Designing a minibinder for an AraC effector-binding domain

The target is an AraC effector-binding domain-containing protein from a Gammaproteobacteria bacterium: MHVDIVDFPETLVAALGHHGPEKQTYKTSLKFIQWRKETGVPADKGNTYGIHYADPNKTSPEDFRMDICVSVENEVEENSLGVVNKTIPACRCAVARHTGSREHVTAAEFLVYEWLPDSGEEIGEFPLFFHYVNVGPGVREQDMITDVYLSLK

The starting design is a 65-residue minibinder: SLEKRLKRLKKALKEYKKESPDLDYWLLVDAINFIEKNLDEIPDDELEEFIDVIEDFMKDMGVEL

The site centres on a target helix carrying Tyr26, Leu30, Phe32 and Ile33, with Lys23 near one end and Arg36 and Lys37 near the other. Beside it lie strand residues Thr48, Ile68 and Tyr132, and loops at Ala43, Arg102 and Val135 to Gly138. The binder covers this surface with its second and third helices and the loop leading into the second. All structures and binding effects here are model predictions, and experiments might tell a different story.

1. Problem: Binder Phe34, in the second helix, rests against target Glu22, Lys23 and Tyr26. What does F34N do? Solution: Predicted binding is improved, and this mutant becomes the best design so far. Asn34 stays against target Lys23 and Tyr26 and hydrogen-bonds to Thr25. Binder Asp30 and Asn38 gain hydrogen bonds to target Ser29 and the Lys23 backbone, though binder Glu46 loses its salt bridge to target Lys27. A small amide probably suits this polar spot better than a ring.

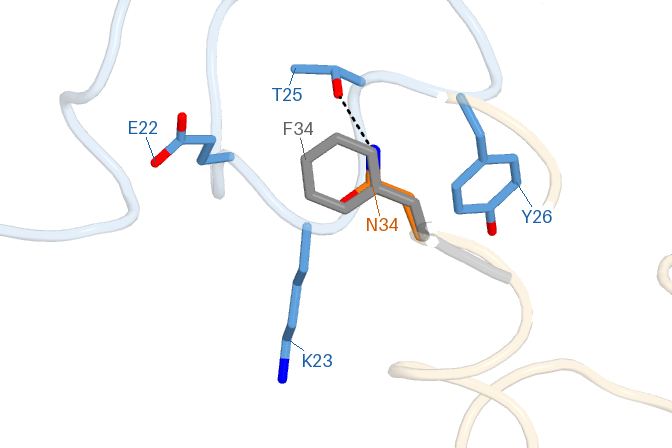
F34N beside target Glu22, Lys23, Thr25 and Tyr26, with the old side chain gray, the new one orange and target residues blue. Here and below, any dashes link polar atoms that lie close in one sampled model; a bond that most other predictions lack is treated as absent in the text.

2. Problem: Binder loop residue Tyr16 lies on target Pro137, and binder Asn34 bonds to target Thr25. How do Y16M and N34D fare together? Solution: They bring a large predicted loss. Met16 only grazes the proline, and Asp34 keeps target Tyr26 but lacks the hydrogen bond. Aspartate's side chain cannot donate one, and its charge may be unwelcome near target Glu22, though either edit could be responsible.

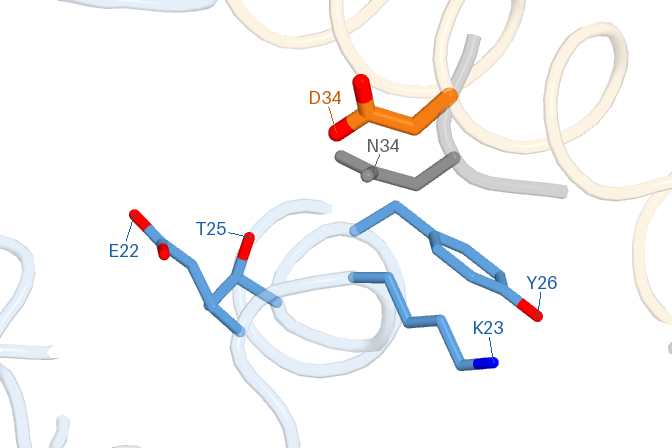
N34D with target Glu22, Lys23, Thr25 and Tyr26.

3. Problem: Binder Leu27, in the second helix, nestles among target Ser29, Phe32, Ile33 and Ile68. What follows from L27M? Solution: Predicted binding is sharply reduced. The mutant cannot be placed reliably on the target, so its contacts are unknown. Both side chains are hydrophobic, which suggests that this pocket depends on leucine's branched shape.

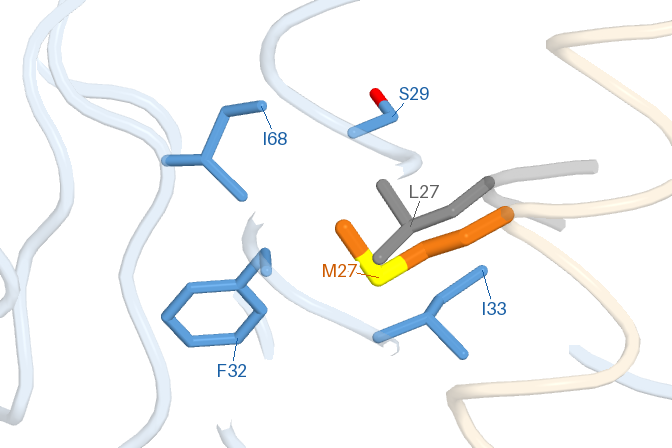
L27M among target Ser29, Phe32, Ile33 and Ile68.

4. Problem: Binder Ala31, in the second helix, faces target Tyr26 and Leu30, a turn away from where Asn34 bonds to target Thr25. What happens with A31V and N34Y? Solution: The predicted loss is large, and no dependable bound structure emerges. Both edits add bulk and may crowd the target helix, but their effects cannot be separated.

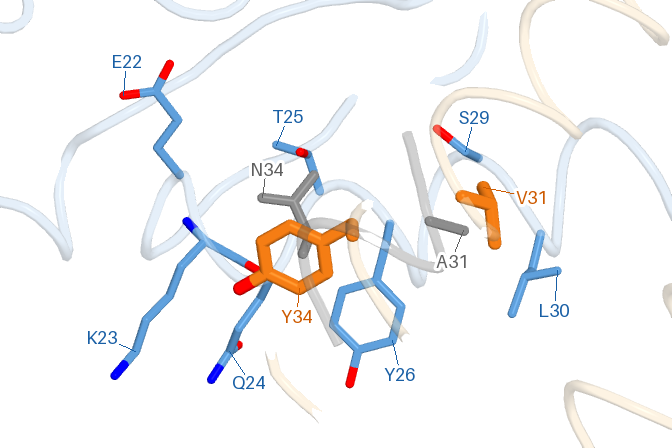
N34Y and A31V along target Glu22 to Tyr26, Ser29 and Leu30.

5. Problem: Binder Leu23 opens the second helix, touching target Phe32, Ala43, Thr48 and Val70, while binder Leu27 fills the adjoining pocket. What do L23F and L27A do? Solution: Predicted binding falls steeply. Phe23 keeps the backbone hydrogen bond to target Ala43 and reaches Ile68, but Ala27 touches only target Ile33. The larger ring plausibly fails to make up for the space alanine leaves empty.

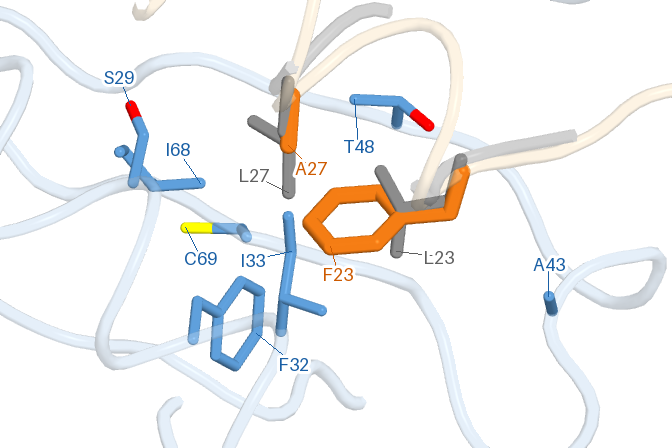
L23F and L27A with target Ser29, Phe32, Ile33, Ala43, Thr48 and Ile68.

6. Problem: Binder loop residue Lys17 skims target Pro137 and Gly138, and binder Leu27 sits against target Phe32 and its neighbours. What if K17E accompanies L27M? Solution: The result is a large predicted loss. Glu17 finds no lasting contact, and Met27 retains target Ser29 and Ile33 while missing Phe32 and Ile68. Since L27M is damaging alone, poor filling of that pocket is a likely cause.

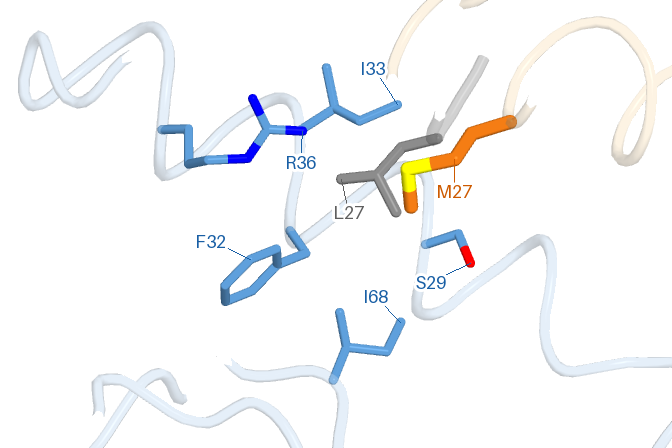
L27M with target Ser29, Phe32, Ile33, Arg36 and Ile68.

7. Problem: Binder Leu28, in the second helix, touches target Ile33, and binder Ile42, in the following loop, touches target Tyr26. How does a mutant with L28W and I42M behave? Solution: Its predicted binding is greatly reduced, and its position on the target is uncertain. Tryptophan may be too bulky here, but there are no contacts to confirm that or to clear methionine.

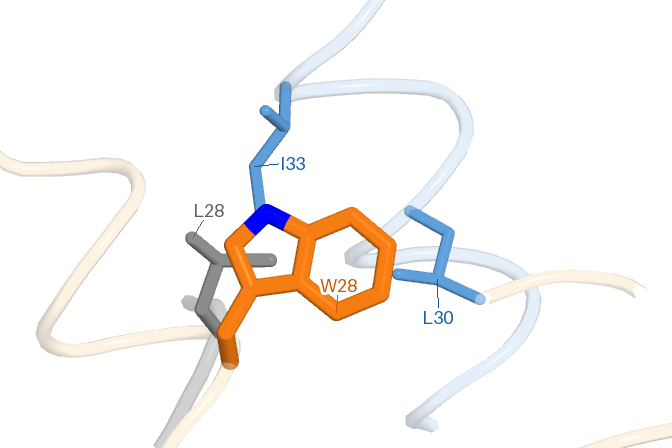
L28W near target Leu30 and Ile33.

8. Problem: Binder Asp60, in the third helix, forms a salt bridge with target Lys37. What is the effect of D60Y? Solution: This single edit causes a large predicted loss. Tyr60 lies against the lysine but offers no opposite charge, so the salt bridge probably matters. Farther away, binder Leu23 and Trp26 lose their packing against target Ala43 and Thr48, respectively.

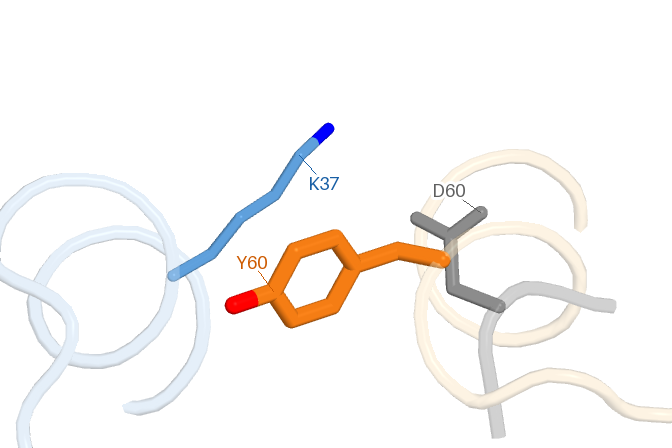
D60Y beside target Lys37.

9. Problem: Binder loop residue Asp22 shares a backbone hydrogen bond with target Val135, and binder Tyr25, in the second helix, covers target Gly136 and Pro137. What comes of D22Y and Y25V? Solution: Predicted binding is much reduced. Tyr22 makes only glancing contacts, without the backbone bond, and Val25 has no consistent partner. Together the edits appear to release the target loop.

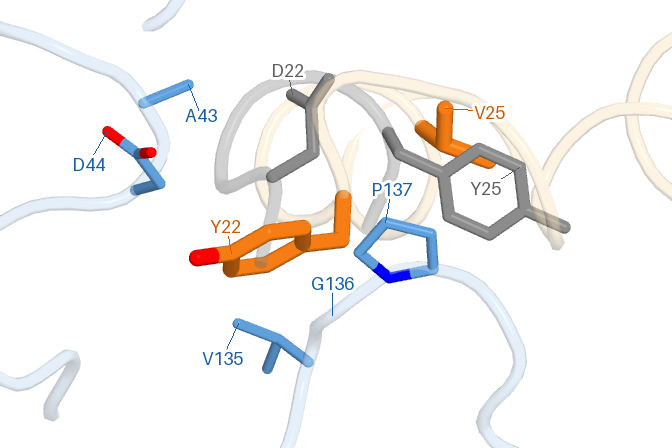
D22Y and Y25V with target Ala43, Asp44 and Val135 to Pro137.

10. Problem: Binder Tyr25 covers target Gly136 and Pro137, while binder Phe57, in the third helix, meets target Leu30, Ile33, Gln34 and Lys37. What about Y25H with F57Y? Solution: The pair gives a predicted gain and joins F34N in the best design so far. Both new rings keep the old contacts, and Tyr57 hydrogen-bonds to the target Leu30 backbone. Binder Asn34 also gains bonds to the backbone of target Glu22 and Thr25. Adding a hydroxyl while preserving packing may help, though neither edit is tested alone.

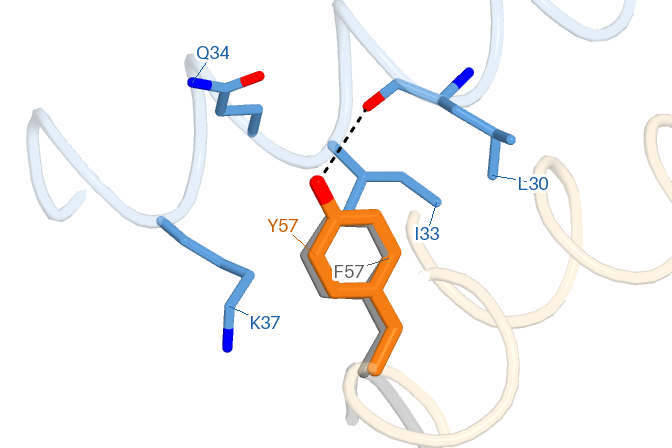
F57Y with target Leu30, Ile33, Gln34 and Lys37.

11. Problem: Binder Trp26, in the second helix, contacts target Thr48, Ile68, Tyr132 and Val135, and binder Ala31 faces target Tyr26 and Leu30. What do W26I and A31Y produce? Solution: They produce a large predicted loss, with no trustworthy placement of the binder. Isoleucine might underfill the ring's pocket, or tyrosine might not fit where alanine does.

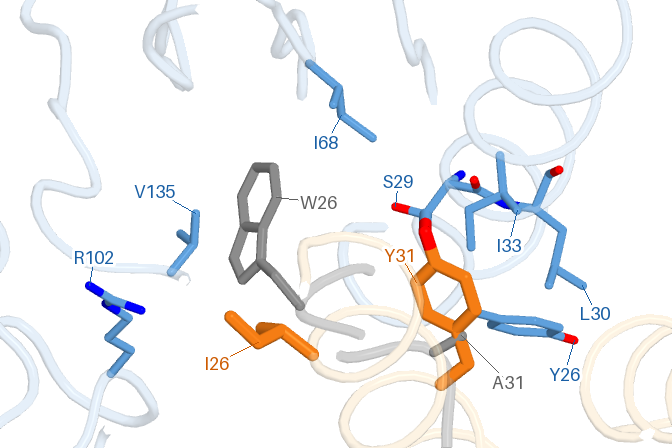
W26I and A31Y with target Tyr26, Leu30, Ile68, Arg102 and Val135.

12. Problem: Binder Tyr16 lies on target Pro137, and binder Leu23 now touches target Phe32, Arg36, Ala43 and Val70. How do Y16F and L23F change things? Solution: Predicted binding drops heavily. Phe16 keeps the proline contact, but Phe23 merely brushes target Ala43 and Pro137, and the backbone bonds to target Ala43, Val135 and Gly138 disappear. The contacts point toward a poor fit at binder position 23, without proving it.

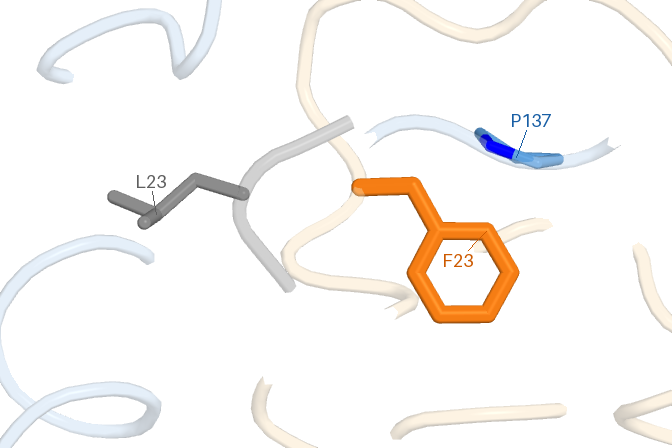
L23F near target Pro137, with the old binder laid onto the new pose.

13. Problem: Binder Tyr16 touches target Pro137, and binder Glu41, ending the second helix, forms a salt bridge with target Lys23. Where do Y16I and E41W lead? Solution: Predicted binding is reduced. Ile16 still meets the proline, and Trp41 spreads over target Lys23, Gln24 and Tyr26. Binder Glu46 gains bonds to target Tyr26 and Lys27, but these may not repay the loss of both the salt bridge and binder Asn38's hydrogen bond to target Lys23.

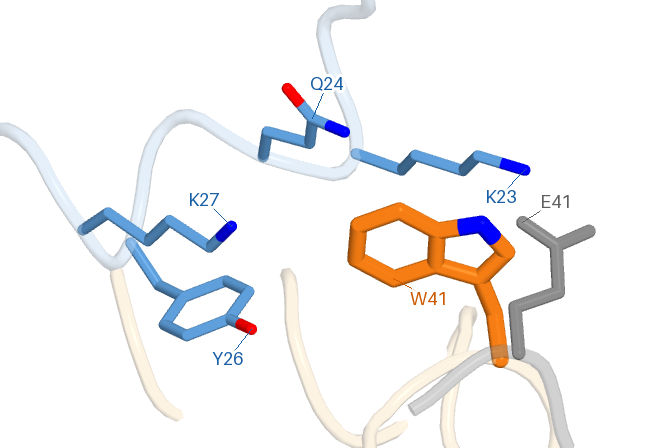
E41W with target Lys23, Gln24, Tyr26 and Lys27.

14. Problem: Binder Asp24, in the second helix, touches target Ile33 and pairs with the charge of Arg36. Binder Ile54, in the third, meets target Leu30. What do D24Q and I54L do? Solution: A large predicted loss follows, and the bound arrangement is unresolved. Neutral glutamine cannot form the salt bridge, which is a plausible cause, although leucine's different branching could contribute.

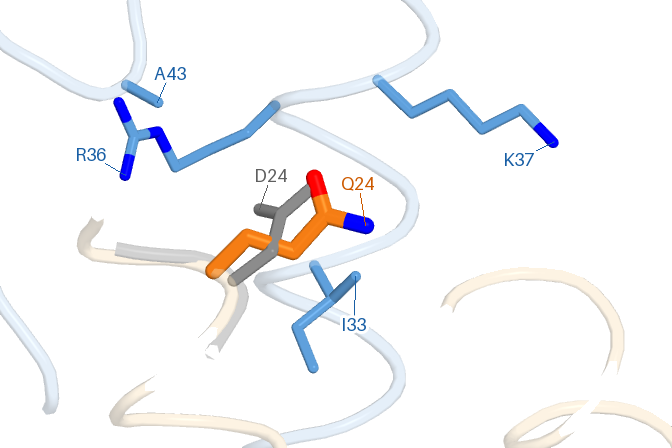
D24Q with target Ile33, Arg36, Lys37 and Ala43.

15. Problem: Binder Lys17 lightly brushes target Pro137, and binder Glu41 pairs with target Lys23. What results from K17Y and E41Q? Solution: Predicted binding is strongly reduced, and the mutant has no reliable docked position. This again hints that the negative charge at binder position 41 is useful, but a second edit clouds the inference both times.

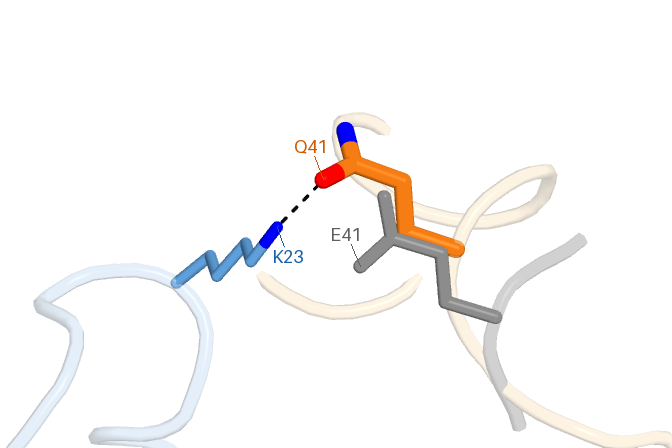
E41Q beside target Lys23.

16. Problem: Binder Asp22 bonds through its backbone to target Val135, and binder Leu28 touches target Ile33. How do D22E and L28Y fare? Solution: The mutant shows a large predicted loss. Tyr28 reaches target Leu30 as well as Ile33, but Glu22 lacks the backbone bond, and binder Lys18 loses its own to target Gly138. Keeping the charge at position 22 may not be enough to keep the binder loop's shape.

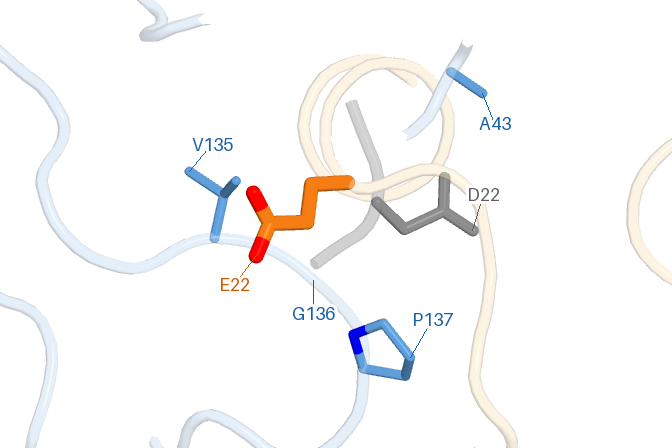
D22E with target Ala43 and Val135 to Pro137.

17. Problem: Binder Tyr57 lies across target Leu30, Ile33, Gln34 and Lys37 and bonds to the Leu30 backbone. What does Y57E do? Solution: Predicted binding is far weaker. Glu57 forms a salt bridge with target Lys37 and still touches Ile33, but gives up Leu30 and Gln34. A ring's broad coverage seems worth more here than another charge pair.

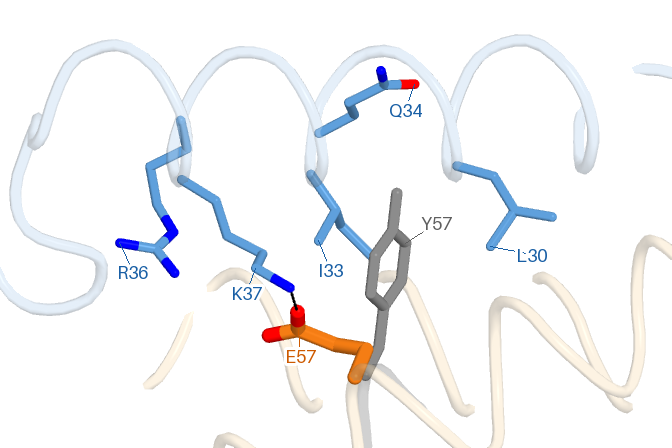
Y57E with target Leu30, Ile33, Gln34, Arg36 and Lys37.

18. Problem: Binder loop residue Pro21 grazes target Ala43, Asp44, Val135 and Gly136, and binder Ile35, in the second helix, rests on target Tyr26. What happens with P21A and I35V? Solution: Predicted binding is essentially unchanged, and the edits are not kept. Ala21 settles against target Asp44, and Val35 retains target Tyr26. Both positions seem to tolerate smaller residues, at least together.

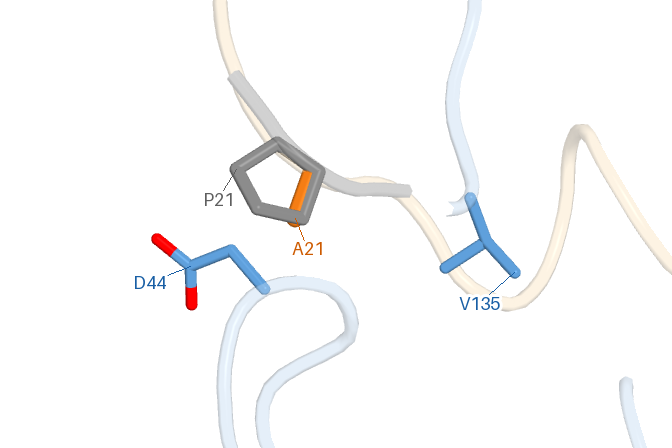
P21A near target Asp44 and Val135.

19. Problem: Binder Trp26 contacts target Thr48, Ile68, Tyr132 and Val135, and binder Phe50, in the third helix, covers target Tyr26, Lys27 and Leu30. What do W26F and F50T bring? Solution: They bring a predicted gain, and both are kept. Phe26 trades target Ile68 for Arg102 and holds the other contacts, while Thr50 touches only target Tyr26. The smaller ring may sit more comfortably, but the contacts do not explain the gain or show which edit supplies it.

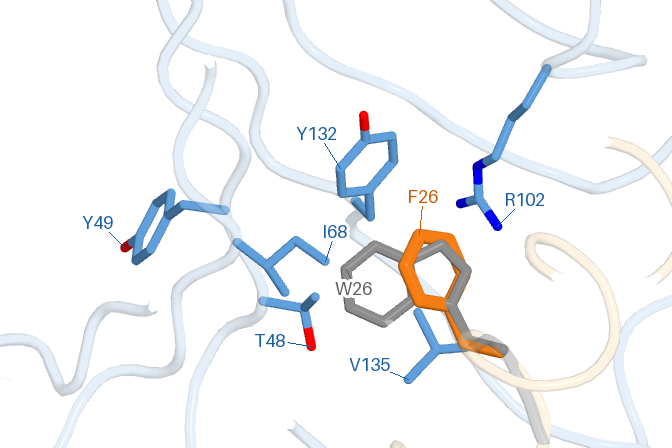
W26F with target Thr48, Tyr49, Ile68, Arg102, Tyr132 and Val135.

The best design overall carries Y25H, W26F, F34N, F50T and F57Y, and its predicted binding is greatly improved over the start: SLEKRLKRLKKALKEYKKESPDLDHFLLVDAINNIEKNLDEIPDDELEETIDVIEDYMKDMGVEL

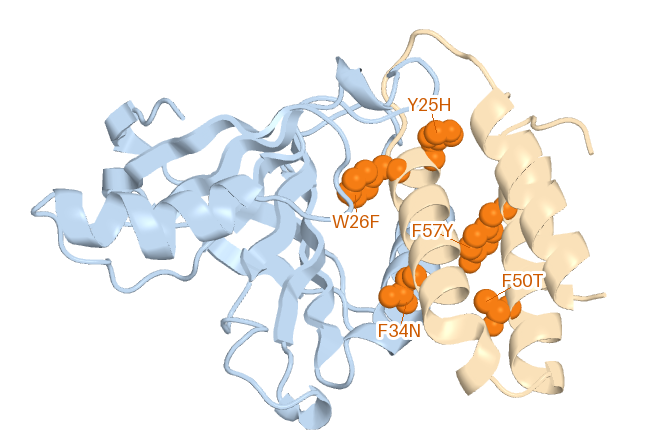
The final complex, with the target pale blue, the binder pale orange and side chains that differ from the start as orange spheres.

The predictions favor a closely fitted hydrophobic centre. In the confidently modelled final interface, binder Leu23 and Leu27 surround target Phe32, binder Phe26 lies by target Tyr132 and Val135, and binder Tyr57 covers target Leu30 and Ile33, though its earlier hydrogen bond is absent. Single edits support leucine at 27 and a ring at 57. The case for leucine at 23, a ring at 26 and small alanine at 31 rests on paired edits.

Around that centre, the predictions favor matched polar groups: asparagine at binder position 34 to hydrogen-bond with target Thr25 and the nearby backbone, and acidic residues at binder positions 24, 41 and 60 facing target Arg36, Lys23 and Lys37. Of these, 34 and 60 have the most direct support. The target loop from Val135 to Gly138 is held by backbone bonds from binder Lys18 and Asp22 and by a ring at binder position 25.

The changes to avoid, on these predictions, are reshaping binder Leu27, removing those acidic side chains, or exchanging the ring at 57 for glutamate. Extra bulk at binder positions 22, 23, 28 and 31 also deserves caution, since every mutant carrying it shows a large predicted loss.